Researcher: The target is restriction endonuclease subunit S from Acinetobacter baumannii, possibly just one domain of it.

Target sequence: MQQSHSELGKIPEDWDLKYFTDVFSFLSTASFSRDQLTTEENTSACIHYGDIHTKLDYFIDTNSFISGYVSASQVMNYVAIQQGDLIIADASEDLEGIGKSVEVLNQPNIKVVSGLHTFLARDSKENFALGFRSFISSNPLILKQYKRLASGLKVYSLSKSTFKNILLPIPPKGEQESISKILFNHIQEITILNKKLEKAKAIKIGMMQKLLTGEIRLA

Starting binder: DDEDELEAELARAAQRALAELRAAAKKSGGGESSSPSSVVKYLFFIFKRFVNDIFFNNRRRRRRR

In silico complex, binder last:
Amino acid sequence: MQQSHSELGKIPEDWDLKYFTDVFSFLSTASFSRDQLTTEENTSACIHYGDIHTKLDYFIDTNSFISGYVSASQVMNYVAIQQGDLIIADASEDLEGIGKSVEVLNQPNIKVVSGLHTFLARDSKENFALGFRSFISSNPLILKQYKRLASGLKVYSLSKSTFKNILLPIPPKGEQESISKILFNHIQEITILNKKLEKAKAIKIGMMQKLLTGEIRLA
Amino acid sequence: DDEDELEAELARAAQRALAELRAAAKKSGGGESSSPSSVVKYLFFIFKRFVNDIFFNNRRRRRRR
């Protein structure tokens, strides 16, 4: 059975409808530019908004990825990222990337803060199961609302107040877990295959260049 | 050749994913003989976007910031 909503159309009757700000609380973020982040390992770290757009999809594991390191004294007054948090890039150069976000799947082992041009959103009541938040910015029902409410001409943006008007369809927790399991299993397999393909392409191009310049000789 | 083989394997993986999602939707639809449920539509939209990001959209075009 289905229910109808003017913003969402027809959705299953047993799905909850809640505004984004009734589910998530926005927490403070840091303002570190990429130049202020180091590659040398330290006791604290940061996630830069540019990496959400260019290096990450769906989720982050902070043991495998951070944008760069900072000292503990630089982040003393900022909120630590925790498992289940959603990190949202607040601007995009195209509408298709508006509101792109990643879910923090692990509990970080060091203090990690959300950085420049990000929103840090926390689902304290666990309206969503772990892993399901990874798909919020990819959900066409949500992305359509982001696109309609975005502002700007050359760079599109969302403000925190805009999220008061974003309506979230929320499946029952068991369904969320089933959806997430199916999606993650296939995304992981396809991501691994795509990485192998890109590596093979890079090796082919590199070998061609070495042969054409004489760096490697066949005779 | 290894590139072509990897592309074919990637396409087959995507087809298997879509088949599994369709099968899950039929199972969750109960005993009703009808068109795919809204769960299938929701899953296909999410997965279609993911596939488009992999095959047709270049991530590097989005890193202008």

Modeller: Every structure and outcome here comes from computation rather than measurement.

Researcher: The binder's Ala17 rests on the target's His186, and its Ile46 on the target's Phe135 and Leu183, while its Asn58 has no steady partner. Ala17Ser, Ile46Val and Asn58His: keep or toss?

Modeller: Either; predicted binding is about the same, and the starting design remains the running best. Ser17 hydrogen-bonds to the target's His186, but the binder's Glu20 stops doing so, perhaps an even trade. Val46 adds the target's Ser138, and His58 only grazes its Asn194.

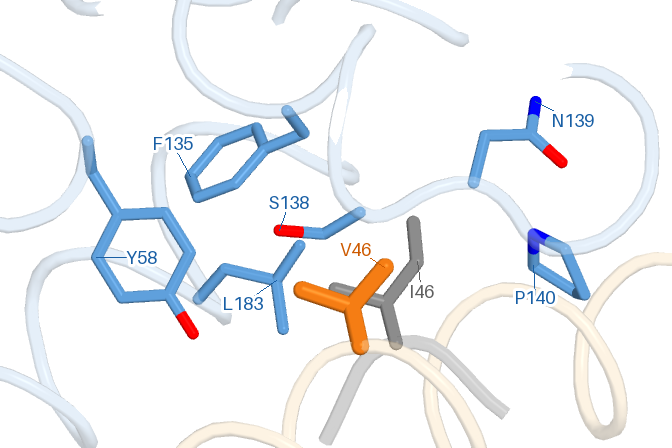
Ile46Val near the target's Phe135, Ser138 and Leu183, with the old side chain gray, the new one orange and target residues blue. Here and below, any dashes link polar atoms that lie close in one sampled model; only those that persist from model to model count as bonds in the text.

Researcher: The binder's Leu10, in the first helix, packs against the target's Ile190 and Leu193. What would you expect from Leu10Tyr?

Modeller: Expect weaker binding, likely. The binder has no reliable placement, so I can only infer that the larger, more polar ring fits this hydrophobic spot poorly.

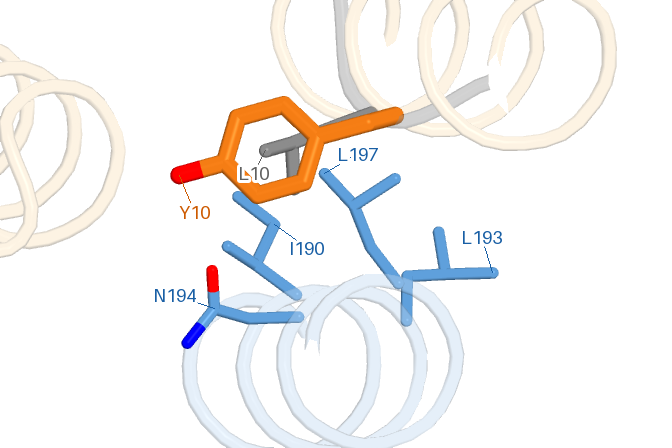
Leu10Tyr beside the target's Ile190 and Leu193.

Researcher: The binder's Glu9 touches the target's Leu193, while its Arg16 and Arg49 form salt bridges with the target's Glu189 and Glu96. Would Glu9Ile, Arg16Gln and Arg49His be a gain or a loss?

Modeller: A predicted loss, with the pose uncertain. Giving up positive charges that face glutamates could explain it, though no change is isolated.

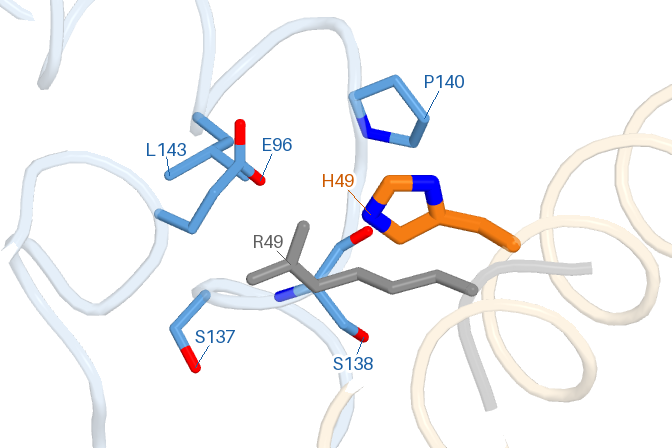
Arg49His near the target's Glu96 and Ser138.

Researcher: The binder's Leu21 packs on the target's Ile182, its Asp53 lies near the target's like-charged Asp57, and its Asn58 is unpaired. Keep or toss Leu21Ile, Asp53Arg and Asn58His?

Modeller: Keep; predicted binding improves, making this the running best. Arg53 forms a salt bridge with the target's Asp57. His58 hydrogen-bonds to the target's Asn194, Glu198 and Lys201, while Ile21 makes only light contact. Turning repulsion into attraction plausibly helps, but the changes share the credit, and His58 brought no net gain in its earlier combination.

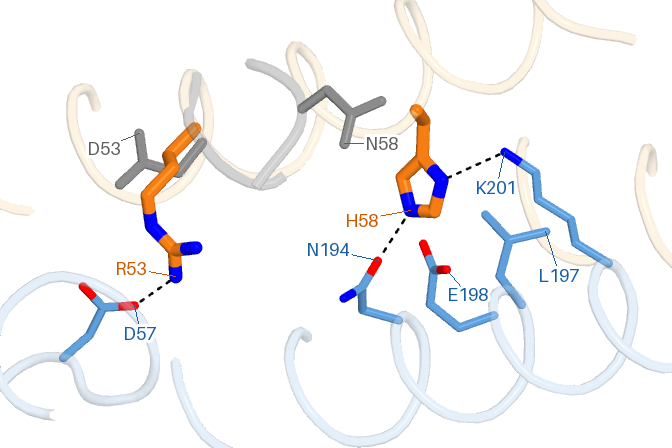
Asn58His and Asp53Arg near the target's Asp57, Asn194, Glu198 and Lys201, with the old binder laid onto the new pose.

Researcher: The binder's Glu9 and Arg16 still meet the target's Leu193 and Glu189, and its Ser28 has no regular contact. What should Glu9Phe, Arg16Lys and Ser28Tyr do?

Modeller: Expect weaker binding, with no trustworthy pose. Lysine keeps the charge but has less reach than arginine, which might matter, as might either new ring.

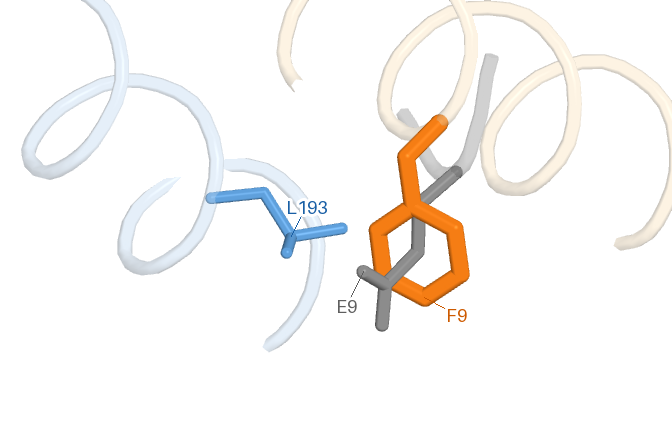
Glu9Phe beside the target's Leu193.

Researcher: The binder's Leu6 lies against the target's Lys196 and Leu197, and its Glu7 touches Leu197 and pairs with the target's Lys201. Are Leu6Pro and Glu7Gln, together with Arg16Lys opposite the target's Glu189, a gain or a loss?

Modeller: A loss, as modelled. Pro6 and Gln7 retain only the target's Leu197, and Lys16 has no steady partner. The missing salt bridges probably hurt, and proline may distort the helix.

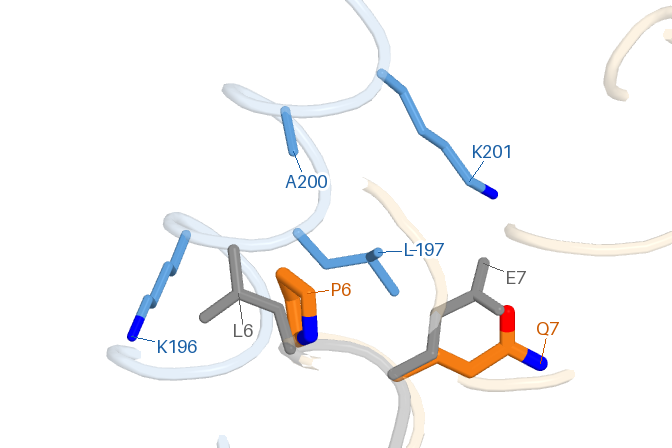
Leu6Pro and Glu7Gln near the target's Lys196, Leu197 and Lys201.

Researcher: The binder's loop residue Gly31 has no lasting contact, and its Val39 brushes the target's Trp15 and Glu175. Its Ile46 packs on the target's Tyr58, Phe135 and Ser138, with a backbone hydrogen bond to Tyr58. Gly31Ala, Val39Ser and Ile46Val: keep or toss?

Modeller: Keep; computed binding improves, and this becomes the running best. Ser39 hydrogen-bonds to the target's Glu175 and touches its Ile179. Val46 trades the target's Tyr58 for Leu183, while Ala31 stays unengaged. A hydroxyl probably suits the glutamate better than valine does, though this round cannot separate the changes.

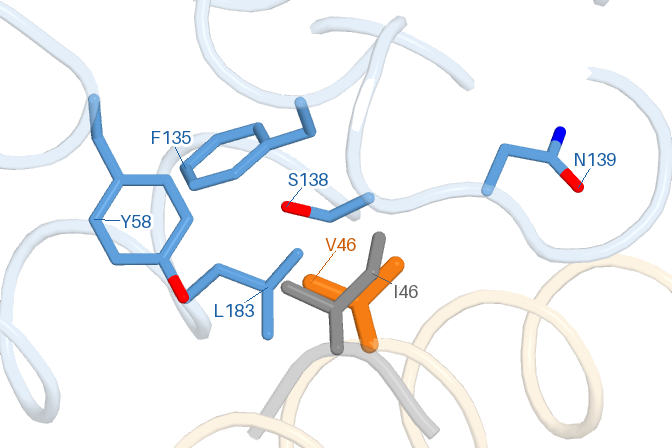
Ile46Val among the target's Tyr58, Phe135, Ser138 and Leu183.

Researcher: What would you expect from Leu10Val, where the binder's leucine spans the target's Ile190 and Leu193?

Modeller: Weaker binding, likely. Val10 keeps the target's Leu193 but loses Ile190, and the binder's His58 drops its hydrogen bond to the target's Lys201. Valine seems too short, so hydrophobicity alone is apparently not enough.

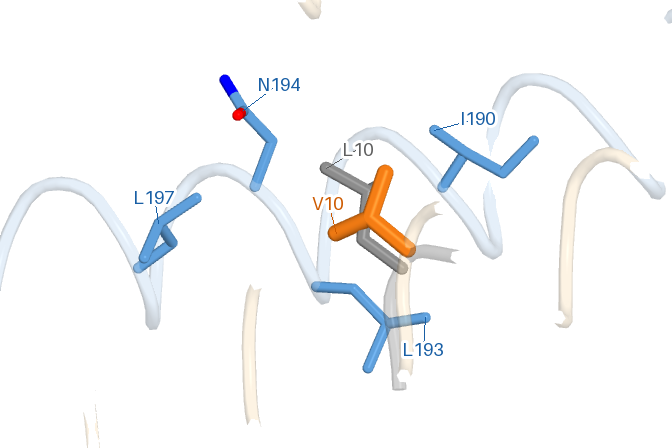
Leu10Val near the target's Ile190 and Leu193.

Researcher: The binder's Leu6 contacts the target's Lys196 and Leu197, its Ser38 the target's Pro12 and Trp15, and its Phe50 the target's Tyr58, Ile187 and Ile190. Gain or loss for Leu6Asn, Ser38Asp and Phe50Leu?

Modeller: A large predicted loss, leaving no dependable pose. Each change could weaken nonpolar packing, by adding polarity, introducing charge or removing a broad ring.

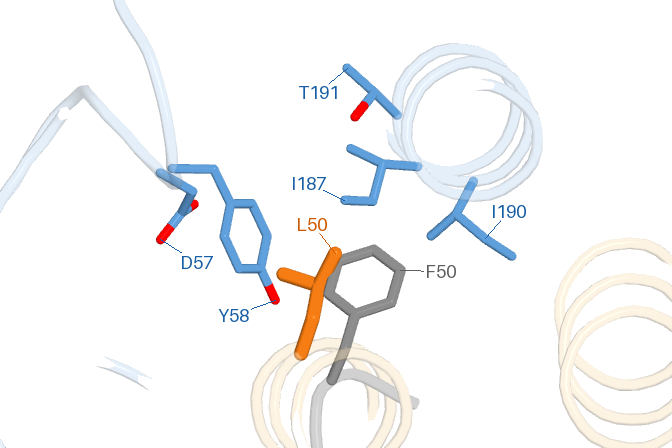
Phe50Leu near the target's Tyr58, Ile187 and Ile190.

Researcher: The binder's Phe47, in the second helix, packs against the target's Leu183, His186 and Ile190. Keep or toss Phe47Leu?

Modeller: Keep; predicted binding improves, so this is the running best. Leu47 retains only the target's His186, while the binder's Leu10 gains the target's Asn194. The contacts don't readily explain the gain, although a smaller side chain might let the helices settle better.

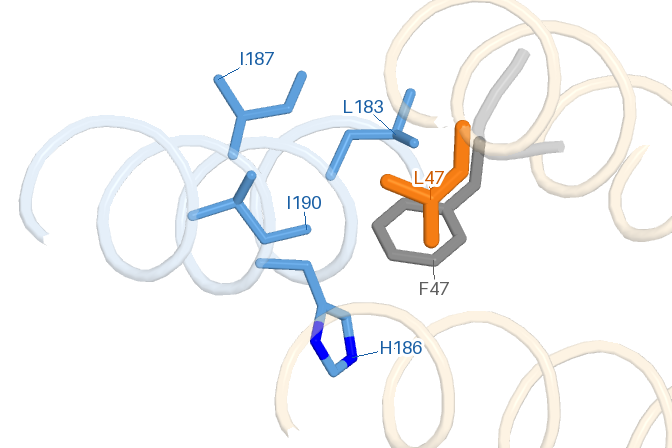
Phe47Leu near the target's Leu183, His186 and Ile190.

Researcher: The binder's Glu9 and Leu10 both touch the target's Leu193, with Leu10 also reaching Ile190 and Asn194. Its His58 hydrogen-bonds to the target's Asn194 and Lys201. What do you expect of Glu9Val, Leu10Gln and His58Ser?

Modeller: Expect much weaker binding, and no clear placement. Glutamine brings a polar amide to a hydrophobic patch, and serine may be too short for histidine's partners. Either could contribute.

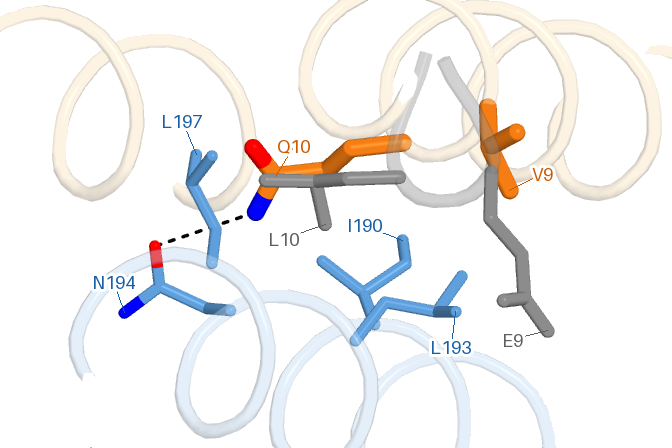
Leu10Gln and Glu9Val near the target's Ile190, Leu193 and Asn194.

Researcher: With the binder's Leu10 now against the target's Ile190, Leu193 and Asn194, is Leu10Tyr a gain or a loss?

Modeller: A large loss in the predictions, again without a credible pose. Since valine also fares worse, this spot appears to want leucine's size and shape.

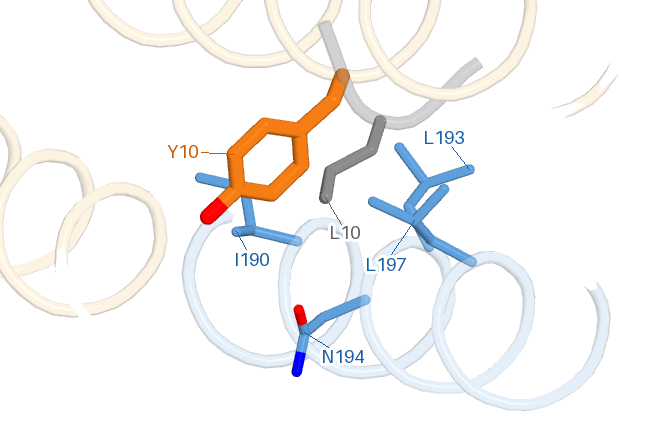
Leu10Tyr near the target's Ile190, Leu193 and Asn194.

Researcher: The binder's Glu9 touches the target's Leu193, its Phe45 covers the target's Pro140, and its Arg49 engages both the side chain and backbone of the target's Glu96. Keep or toss Glu9Phe, Phe45Leu and Arg49Pro?

Modeller: Toss; predicted binding worsens sharply, and the pose is unresolved. Proline cannot replace arginine's charge and tends to break helices, making it a suspect, but the other changes may also cost something.

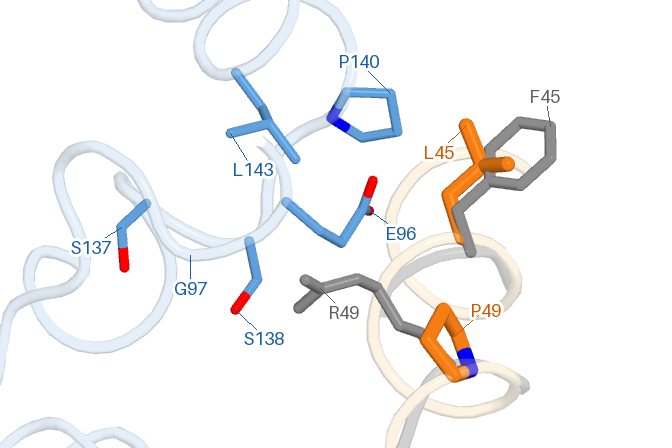
Arg49Pro and Phe45Leu near the target's Glu96 and Pro140.

Researcher: The binder's Arg61 only skims the target's Glu198. What would Arg61Glu do?

Modeller: Expect roughly unchanged binding, so the running best keeps arginine. Glu61 forms a salt bridge with the target's Lys201 but sits near its Glu198, and attraction and repulsion may cancel.

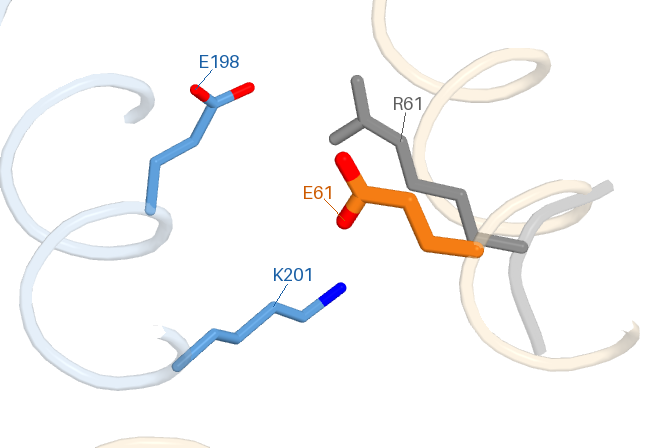
Arg61Glu beside the target's Glu198 and Lys201.

Researcher: The binder's Leu43 sits against the target's Ile179, Ile182 and Leu183. Would Leu43Ile be a gain or a loss?

Modeller: A predicted gain, and the new running best. Ile43 has the same partners, and the binder's Glu20 even loses its hydrogen bond to the target's His186. Isoleucine's branching may fit better, but the contacts don't show why.

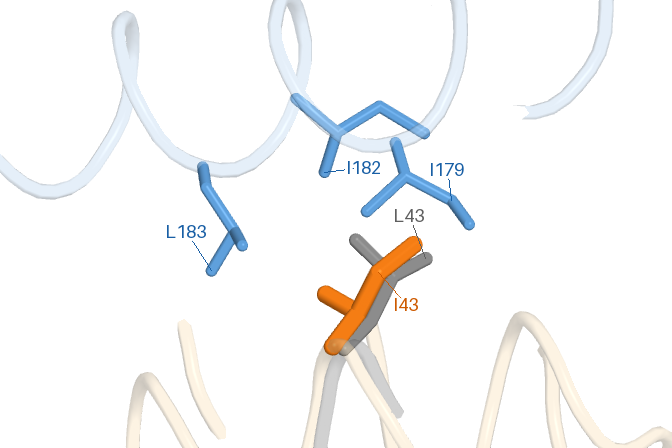
Leu43Ile against the target's Ile179, Ile182 and Leu183.

Researcher: The binder's Ser39 hydrogen-bonds to the target's Glu175, its Phe50 packs on the target's Tyr58, Ile187 and Ile190, and its Ile54 touches the target's Asn194. Ser39Asn, Phe50Tyr and Ile54Lys: keep or toss?

Modeller: Toss; modelled binding is far worse. Asn39 keeps serine's contacts, Tyr50 adds a hydrogen bond to the target's Thr191, and Lys54 pairs with the target's Asp57. However, position 54 leaves the target's Asn194, and the binder's His58 loses its hydrogen bond there. The new polar contacts may not repay those losses and the cost of shedding water.

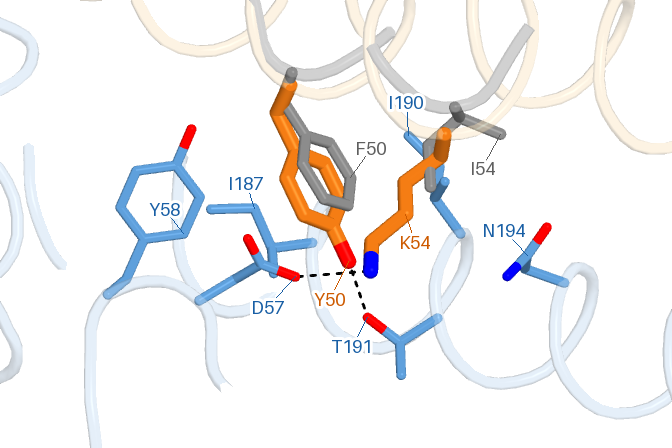
Phe50Tyr and Ile54Lys near the target's Asp57, Tyr58, Thr191 and Asn194.

Researcher: Which design is best overall?

Modeller: The one carrying Leu21Ile, Gly31Ala, Val39Ser, Leu43Ile, Ile46Val, Phe47Leu, Asp53Arg and Asn58His. Its predicted binding is far better than the starting design's, with a confidently modelled interface.

Final binder: DDEDELEAELARAAQRALAEIRAAAKKSGGAESSSPSSSVKYIFFVLKRFVNRIFFNHRRRRRRR

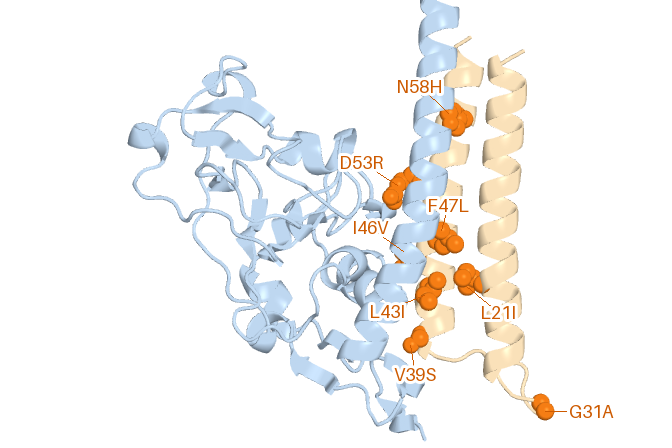
The final complex, with the target pale blue, the binder pale orange and the side chains that differ from the start as orange spheres.

Researcher: What does this target want from a binder?

Modeller: The predictions favor well-fitted hydrophobic side chains along the target's helix from Ile179 to Leu197. On the binder, single changes support leucine at 10, isoleucine at 43 and leucine over phenylalanine at 47. The binder's Leu6, Tyr42, Phe45, Val46, Phe50 and Ile54 complete the packing, though none is tested alone.

Around that core, the predictions favor complementary polar groups: binder arginines at 16, 49 and 53 facing the target's Glu189, Glu96 and Asp57, serine at 39 for its Glu175, and histidine at 58 for its Asn194 and Lys201. That evidence comes from grouped changes and is less certain.

They disfavor tyrosine or valine at binder position 10 and, more tentatively, prolines in the helices and polar replacements for packing residues, even those that add a hydrogen bond or salt bridge.